Side-chain replacements in a minibinder against a DUF3467 protein

The target was a DUF3467 domain-containing protein from Myxococcota, or possibly one domain of it.

Target sequence: MDQQNPPNAPPADITIKAEDEVAKGRFSNLAQVGSSFDSFVLDFAFVQGRAGWLLSRILLSPAHAKRFHAALGETLARHEARFGPIEPPPTIQ

Starting minibinder, 85 residues: GIRIKANDPELKAALEKAVEELLAEGEYTLKEVALYAIYDAVNELEELSGKPLEELVIASDDEGTFIAYMVIDGKPYAAEVVVEN

The site comprised the target's strand from Asn29 to Ser36, the adjoining Phe37, a patch of Val47, Gly49 and Arg50, and a proline-rich tail around Glu87 to Ile92. In the starting design, binder strand 2 paired with the target strand through the backbones of Leu56, Ile58 and Ser60. Binder Tyr39 contacted target Leu30 and Gln32, while binder Asn7, Tyr69, Pro76 and Ala78 met the tail.

Nothing was measured; all structures and outcomes came from computational prediction. Each mutant was made from, and compared with, the current lead, initially the starting design.

1. Introduced into helix 2, Leu35 to Asn was neutral for predicted binding. Leucine had only grazed target Gln32, whereas asparagine hydrogen-bonded to it. The new bond may only have repaid the cost of taking polar groups out of water.

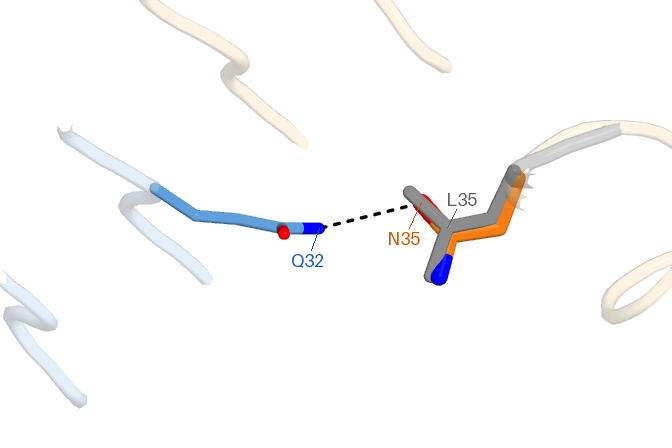
Leu35 to Asn beside target Gln32, with the old side chain gray, the new one orange and the target residue blue. In every panel, a dashed line is a polar contact in that particular model; the description keeps to bonds found in a majority of the models.

2. The computed effect of Asn7 to Ser on binding was null. Either small polar residue in this loop rested against target Pro90. Binder Asn43 gained a hydrogen bond to target Arg50 and binder Val57 settled against target Ala31, without evident benefit.

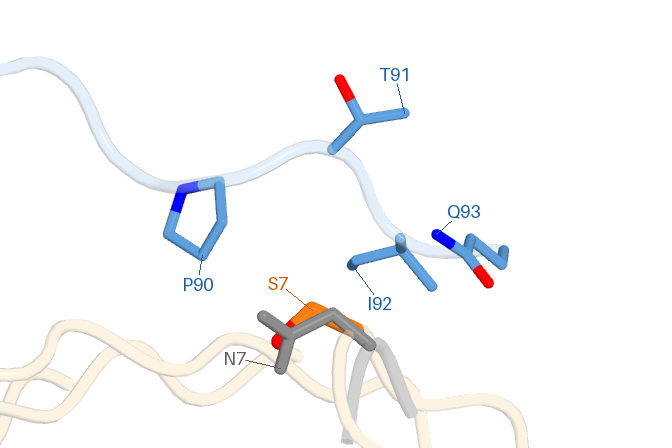
Asn7 to Ser, with target Pro90, Thr91, Ile92 and Gln93.

3. The Ile58 to Ser mutant was expected to bind about as well as the current lead. This strand 2 position lost its packing against target Gln32 but kept its backbone hydrogen bonds to target Ala31 and Val33, suggesting that the main chain mattered most here.

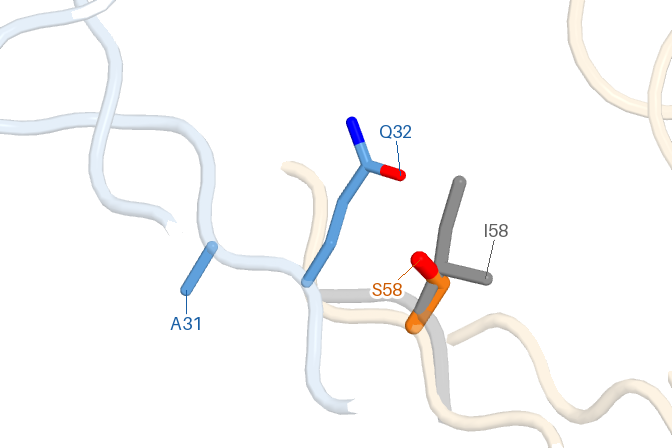
Ile58 to Ser, with target Ala31 and Gln32.

4. With Leu35 to Phe, modelled binding held steady. The larger ring turned a marginal contact with target Gln32 into packing, and binder Asn43 hydrogen-bonded to target Arg50. Neither a polar nor an aromatic contact from position 35 had made a difference.

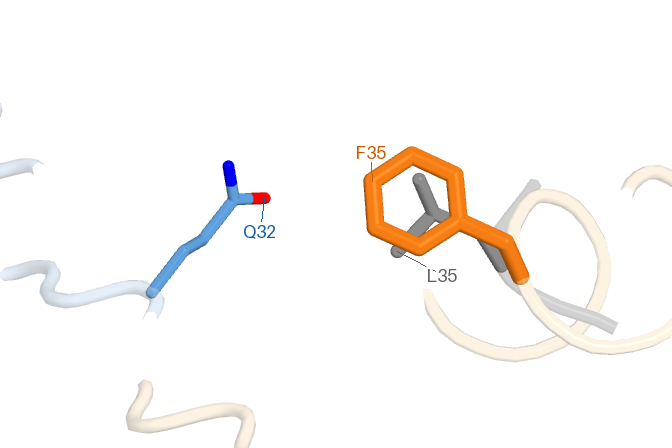
Leu35 to Phe, with target Gln32.

5. After Ser60 to Asn in strand 2, predicted affinity was about the same. The backbone bonds to target Val33 and Ser35 persisted. Asparagine gained a hydrogen bond to target Gln32 while binder Tyr39 lost its own, so one partner probably just displaced another.

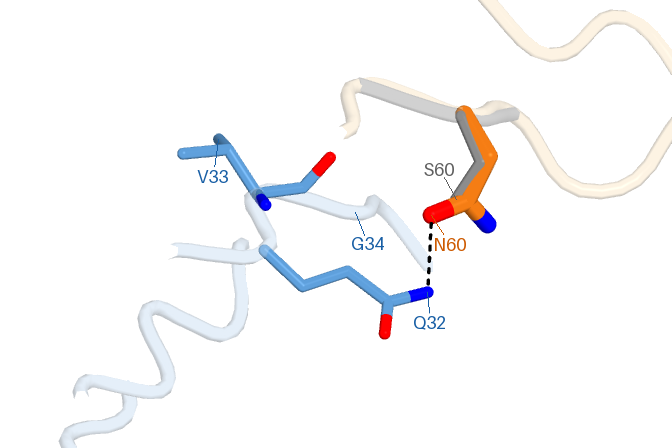
Ser60 to Asn, with target Gln32, Val33 and Gly34.

6. Introduced into strand 4, Ala78 to Pro was a setback for predicted binding and was dropped. Both residues lay against target Pro90 and Ile92, but binder Asn7 traded its Pro90 contact for hydrogen bonds to the target backbone at Thr91 and Gln93. Proline is rigid and lacks an amide hydrogen, so it may have distorted the strand beneath the tail.

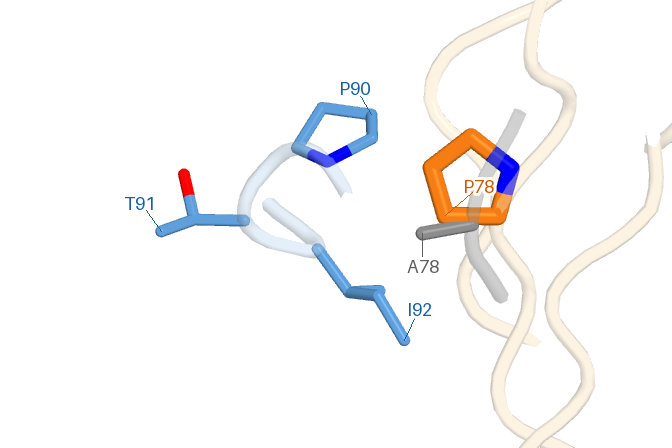
Ala78 to Pro, with target Pro90, Thr91 and Ile92.

7. The computed effect of Glu55 to Thr on binding was favorable, and this mutant became the current lead. Both residues only brushed target Asn29, and binder Asp62 lost its backbone bond to target Ser35, so the contacts did not explain the gain. Threonine's branched side chain favors extended conformations and perhaps steadied strand 2.

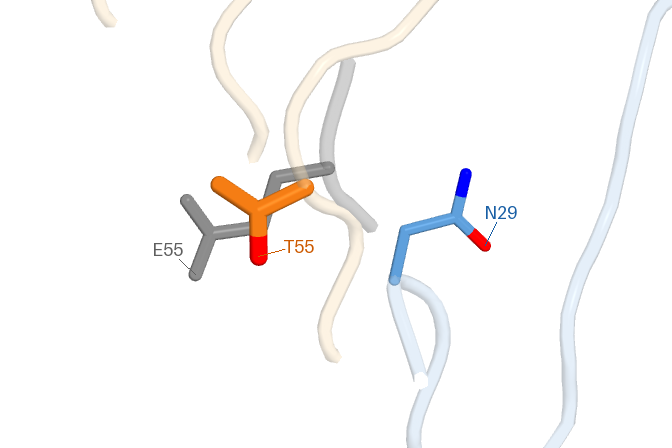
Glu55 to Thr, with target Asn29.

8. The Lys5 to Asn mutant was predicted to bind about as well as the current lead. Lysine, on strand 1, had skimmed target Ile92 and Gln93; asparagine skimmed only Ile92. There was apparently little to lose.

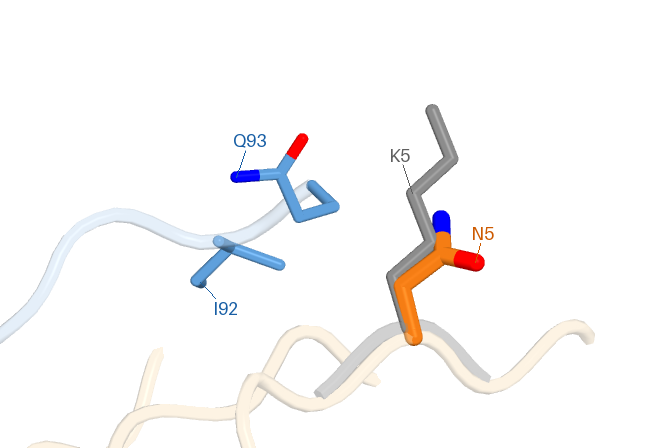
Lys5 to Asn, with target Ile92 and Gln93.

9. With Val57 to Leu, modelled binding deteriorated, and valine was retained. Valine had packed against target Ala31, which leucine hardly touched despite being larger. Branching close to the backbone probably suited both this contact and the shape of strand 2.

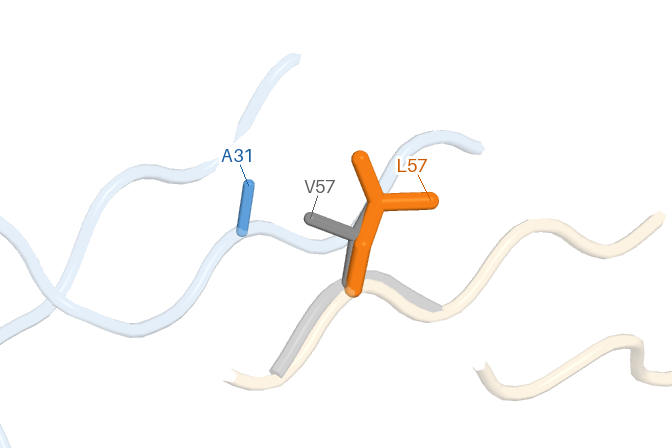
Val57 to Leu, with target Ala31.

10. After Leu56 to Gln in strand 2, computed affinity was essentially unchanged. Glutamine kept the backbone bonds to target Asn29 and Ala31 and still leaned on target Leu30, perhaps through its methylene groups. Binder Glu47 also gained a salt bridge to target Arg50.

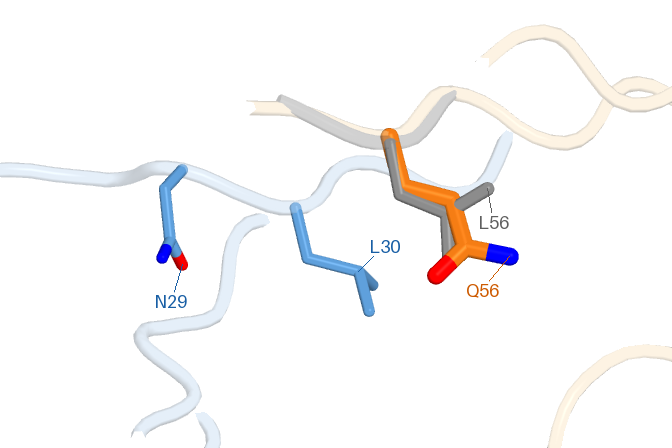
Leu56 to Gln, with target Asn29 and Leu30.

11. Introduced into strand 1, Lys5 to Trp was neutral for predicted binding. The indole packed against target Ile92 and Gln93, which lysine had scarcely reached. Binder Ile67, Tyr69 and Glu80 gained contact with Ile92 as binder Ala78 lost it, suggesting a tail that was repositioned but no better held.

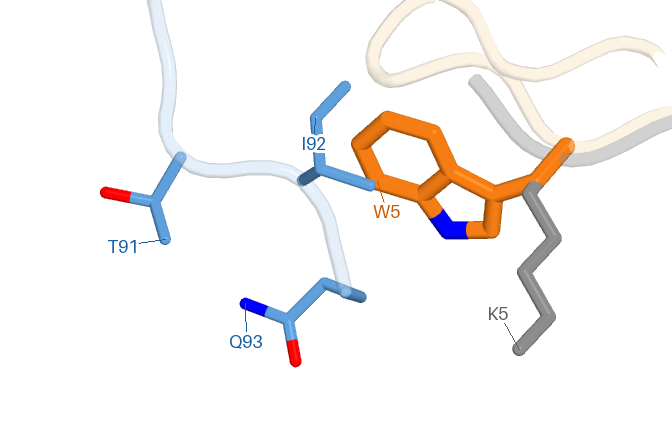
Lys5 to Trp, with target Thr91, Ile92 and Gln93.

12. The computed effect of Ala78 to Trp on binding was strongly unfavorable, and alanine stayed. Tryptophan still met target Pro90 and Ile92, but binder Asn7 again lost Pro90. Gains elsewhere did not compensate: binder Glu47, Leu53 and Asp62 engaged target Arg50, Val47 and Ser35, respectively. Together with the proline result, this suggested that the tail needed a small residue on a regular strand beneath it.

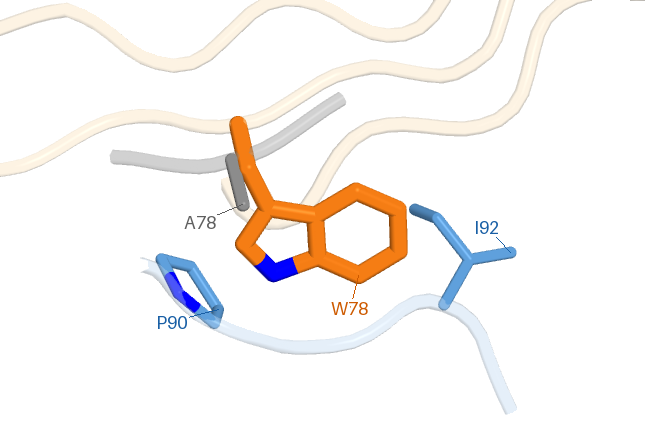
Ala78 to Trp, with target Pro90 and Ile92.

13. The Asp40 to Glu mutant was expected to bind about as well as the current lead. Aspartate had made no lasting target contact, while the longer glutamate reached from helix 2 to form a salt bridge with target Arg50. Competition from water may have cancelled its value.

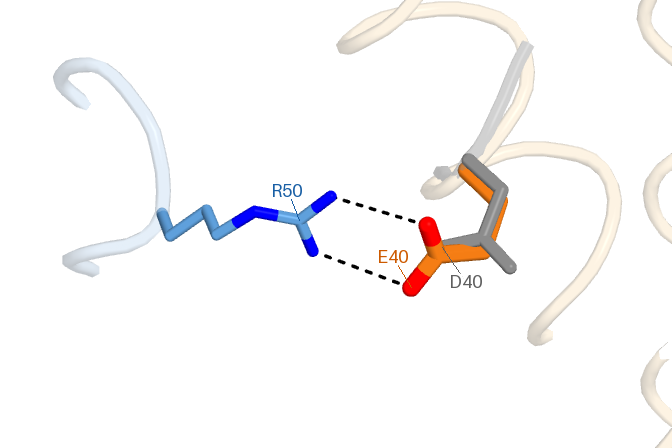
Asp40 to Glu, with target Arg50.

14. With Glu54 to Ser, modelled binding held steady. Either residue at this strand 2 position made only glancing contact with target Asn29, so the charge seemed dispensable.

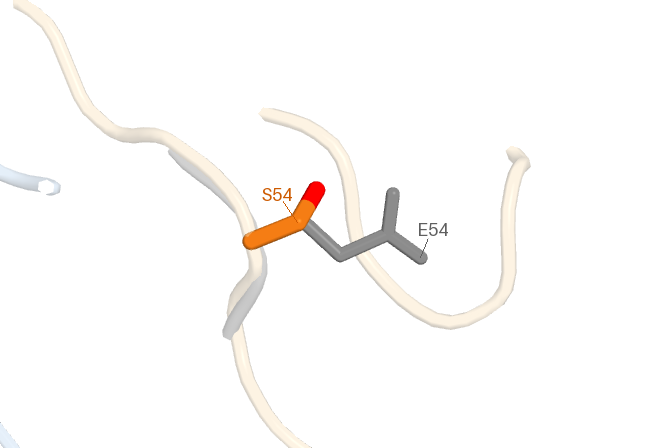
Glu54 to Ser, with no target residue near enough to be drawn.

15. After Tyr69 to Ala in strand 3, predicted affinity was about the same. Alanine kept the contact with target Pro89, which implied that the aromatic ring was not required.

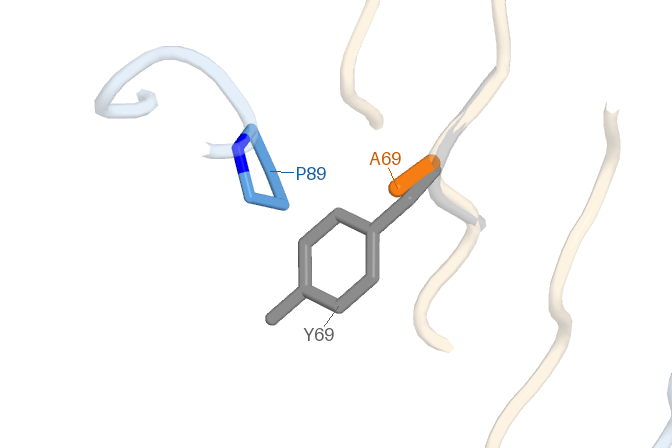
Tyr69 to Ala, with target Pro89.

16. Introduced into helix 2, Val42 to Lys improved predicted binding and joined Thr55 in the current lead. Valine had no stable target contact, whereas lysine hydrogen-bonded to the backbone of target Gly49, presumably because its long chain could deliver an amine to the carbonyl. Binder Glu47 also formed a salt bridge with target Arg50, though that pair had appeared before without a gain.

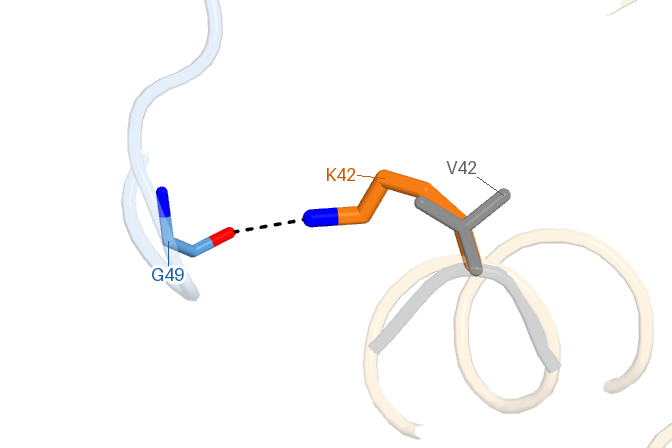
Val42 to Lys, with target Gly49.

17. The computed effect of Asn43 to Asp on binding was null. This helix 2 position still lay against target Arg50 and added a salt bridge to it. With binder Glu47 already paired to that arginine, another acid may have been redundant.

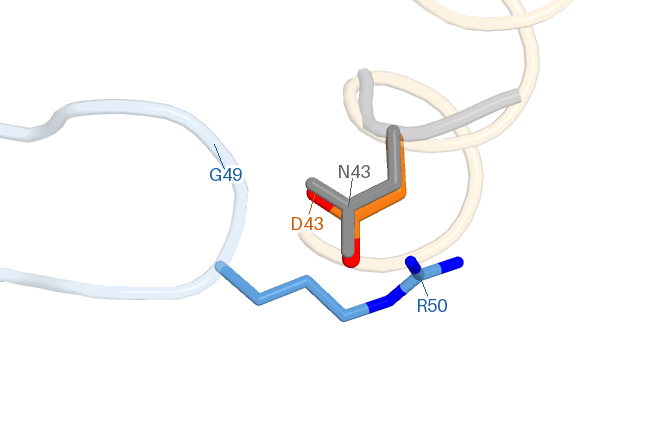
Asn43 to Asp, with target Gly49 and Arg50.

18. The Lys5 to Arg mutant was predicted to bind about as well as the current lead. Arginine firmed up lysine's faint contact with target Ile92 and hydrogen-bonded to the backbone of target Gln93. The end of the target chain was perhaps too mobile to reward such contacts.

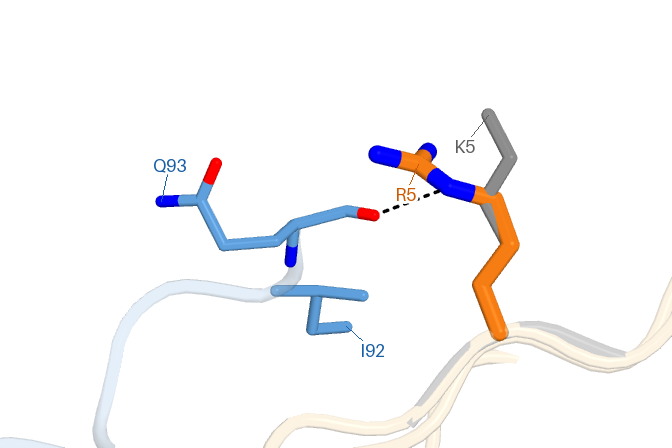
Lys5 to Arg, with target Ile92 and Gln93.

The best design was mutant 16, carrying only Glu55 to Thr and Val42 to Lys. It was predicted to bind far better than the starting design, and its interface was modelled with confidence.

Final sequence: GIRIKANDPELKAALEKAVEELLAEGEYTLKEVALYAIYDAKNELEELSGKPLETLVIASDDEGTFIAYMVIDGKPYAAEVVVEN

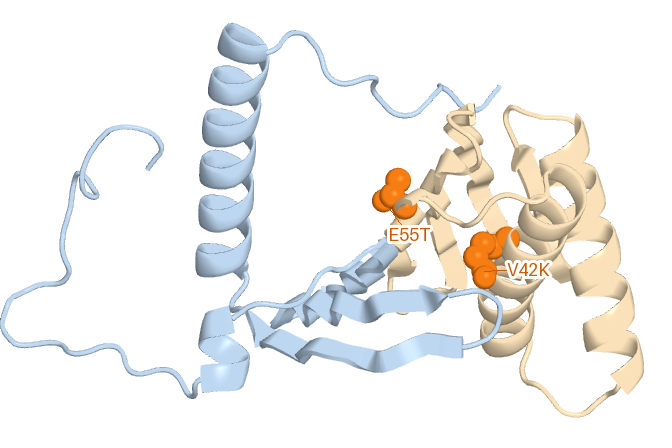
The final complex, with the target pale blue, the binder pale orange and the side chains that differ from the start as orange spheres.

The predictions favored a binder that paired with target Asn29 to Ser35 through the backbones of positions 56, 58 and 60, each of which tolerated a polar replacement. At binder positions 55 and 57 they preferred threonine and valine, both branched near the backbone, over glutamate and leucine. On helix 2, they favored lysine at 42 reaching the backbone of target Gly49, alongside Tyr39 against target Leu30 and Gln32, and Asn43 and Glu47 against target Arg50.

The target's tail rested on binder positions 7, 69, 76 and 78. Smaller residues were tolerated at 7 and 69, while at 78 the predictions favored keeping alanine and avoiding proline and especially bulky tryptophan. Extra side-chain contacts with target Gln32, Arg50 or the tip of the tail brought no predicted gain by themselves.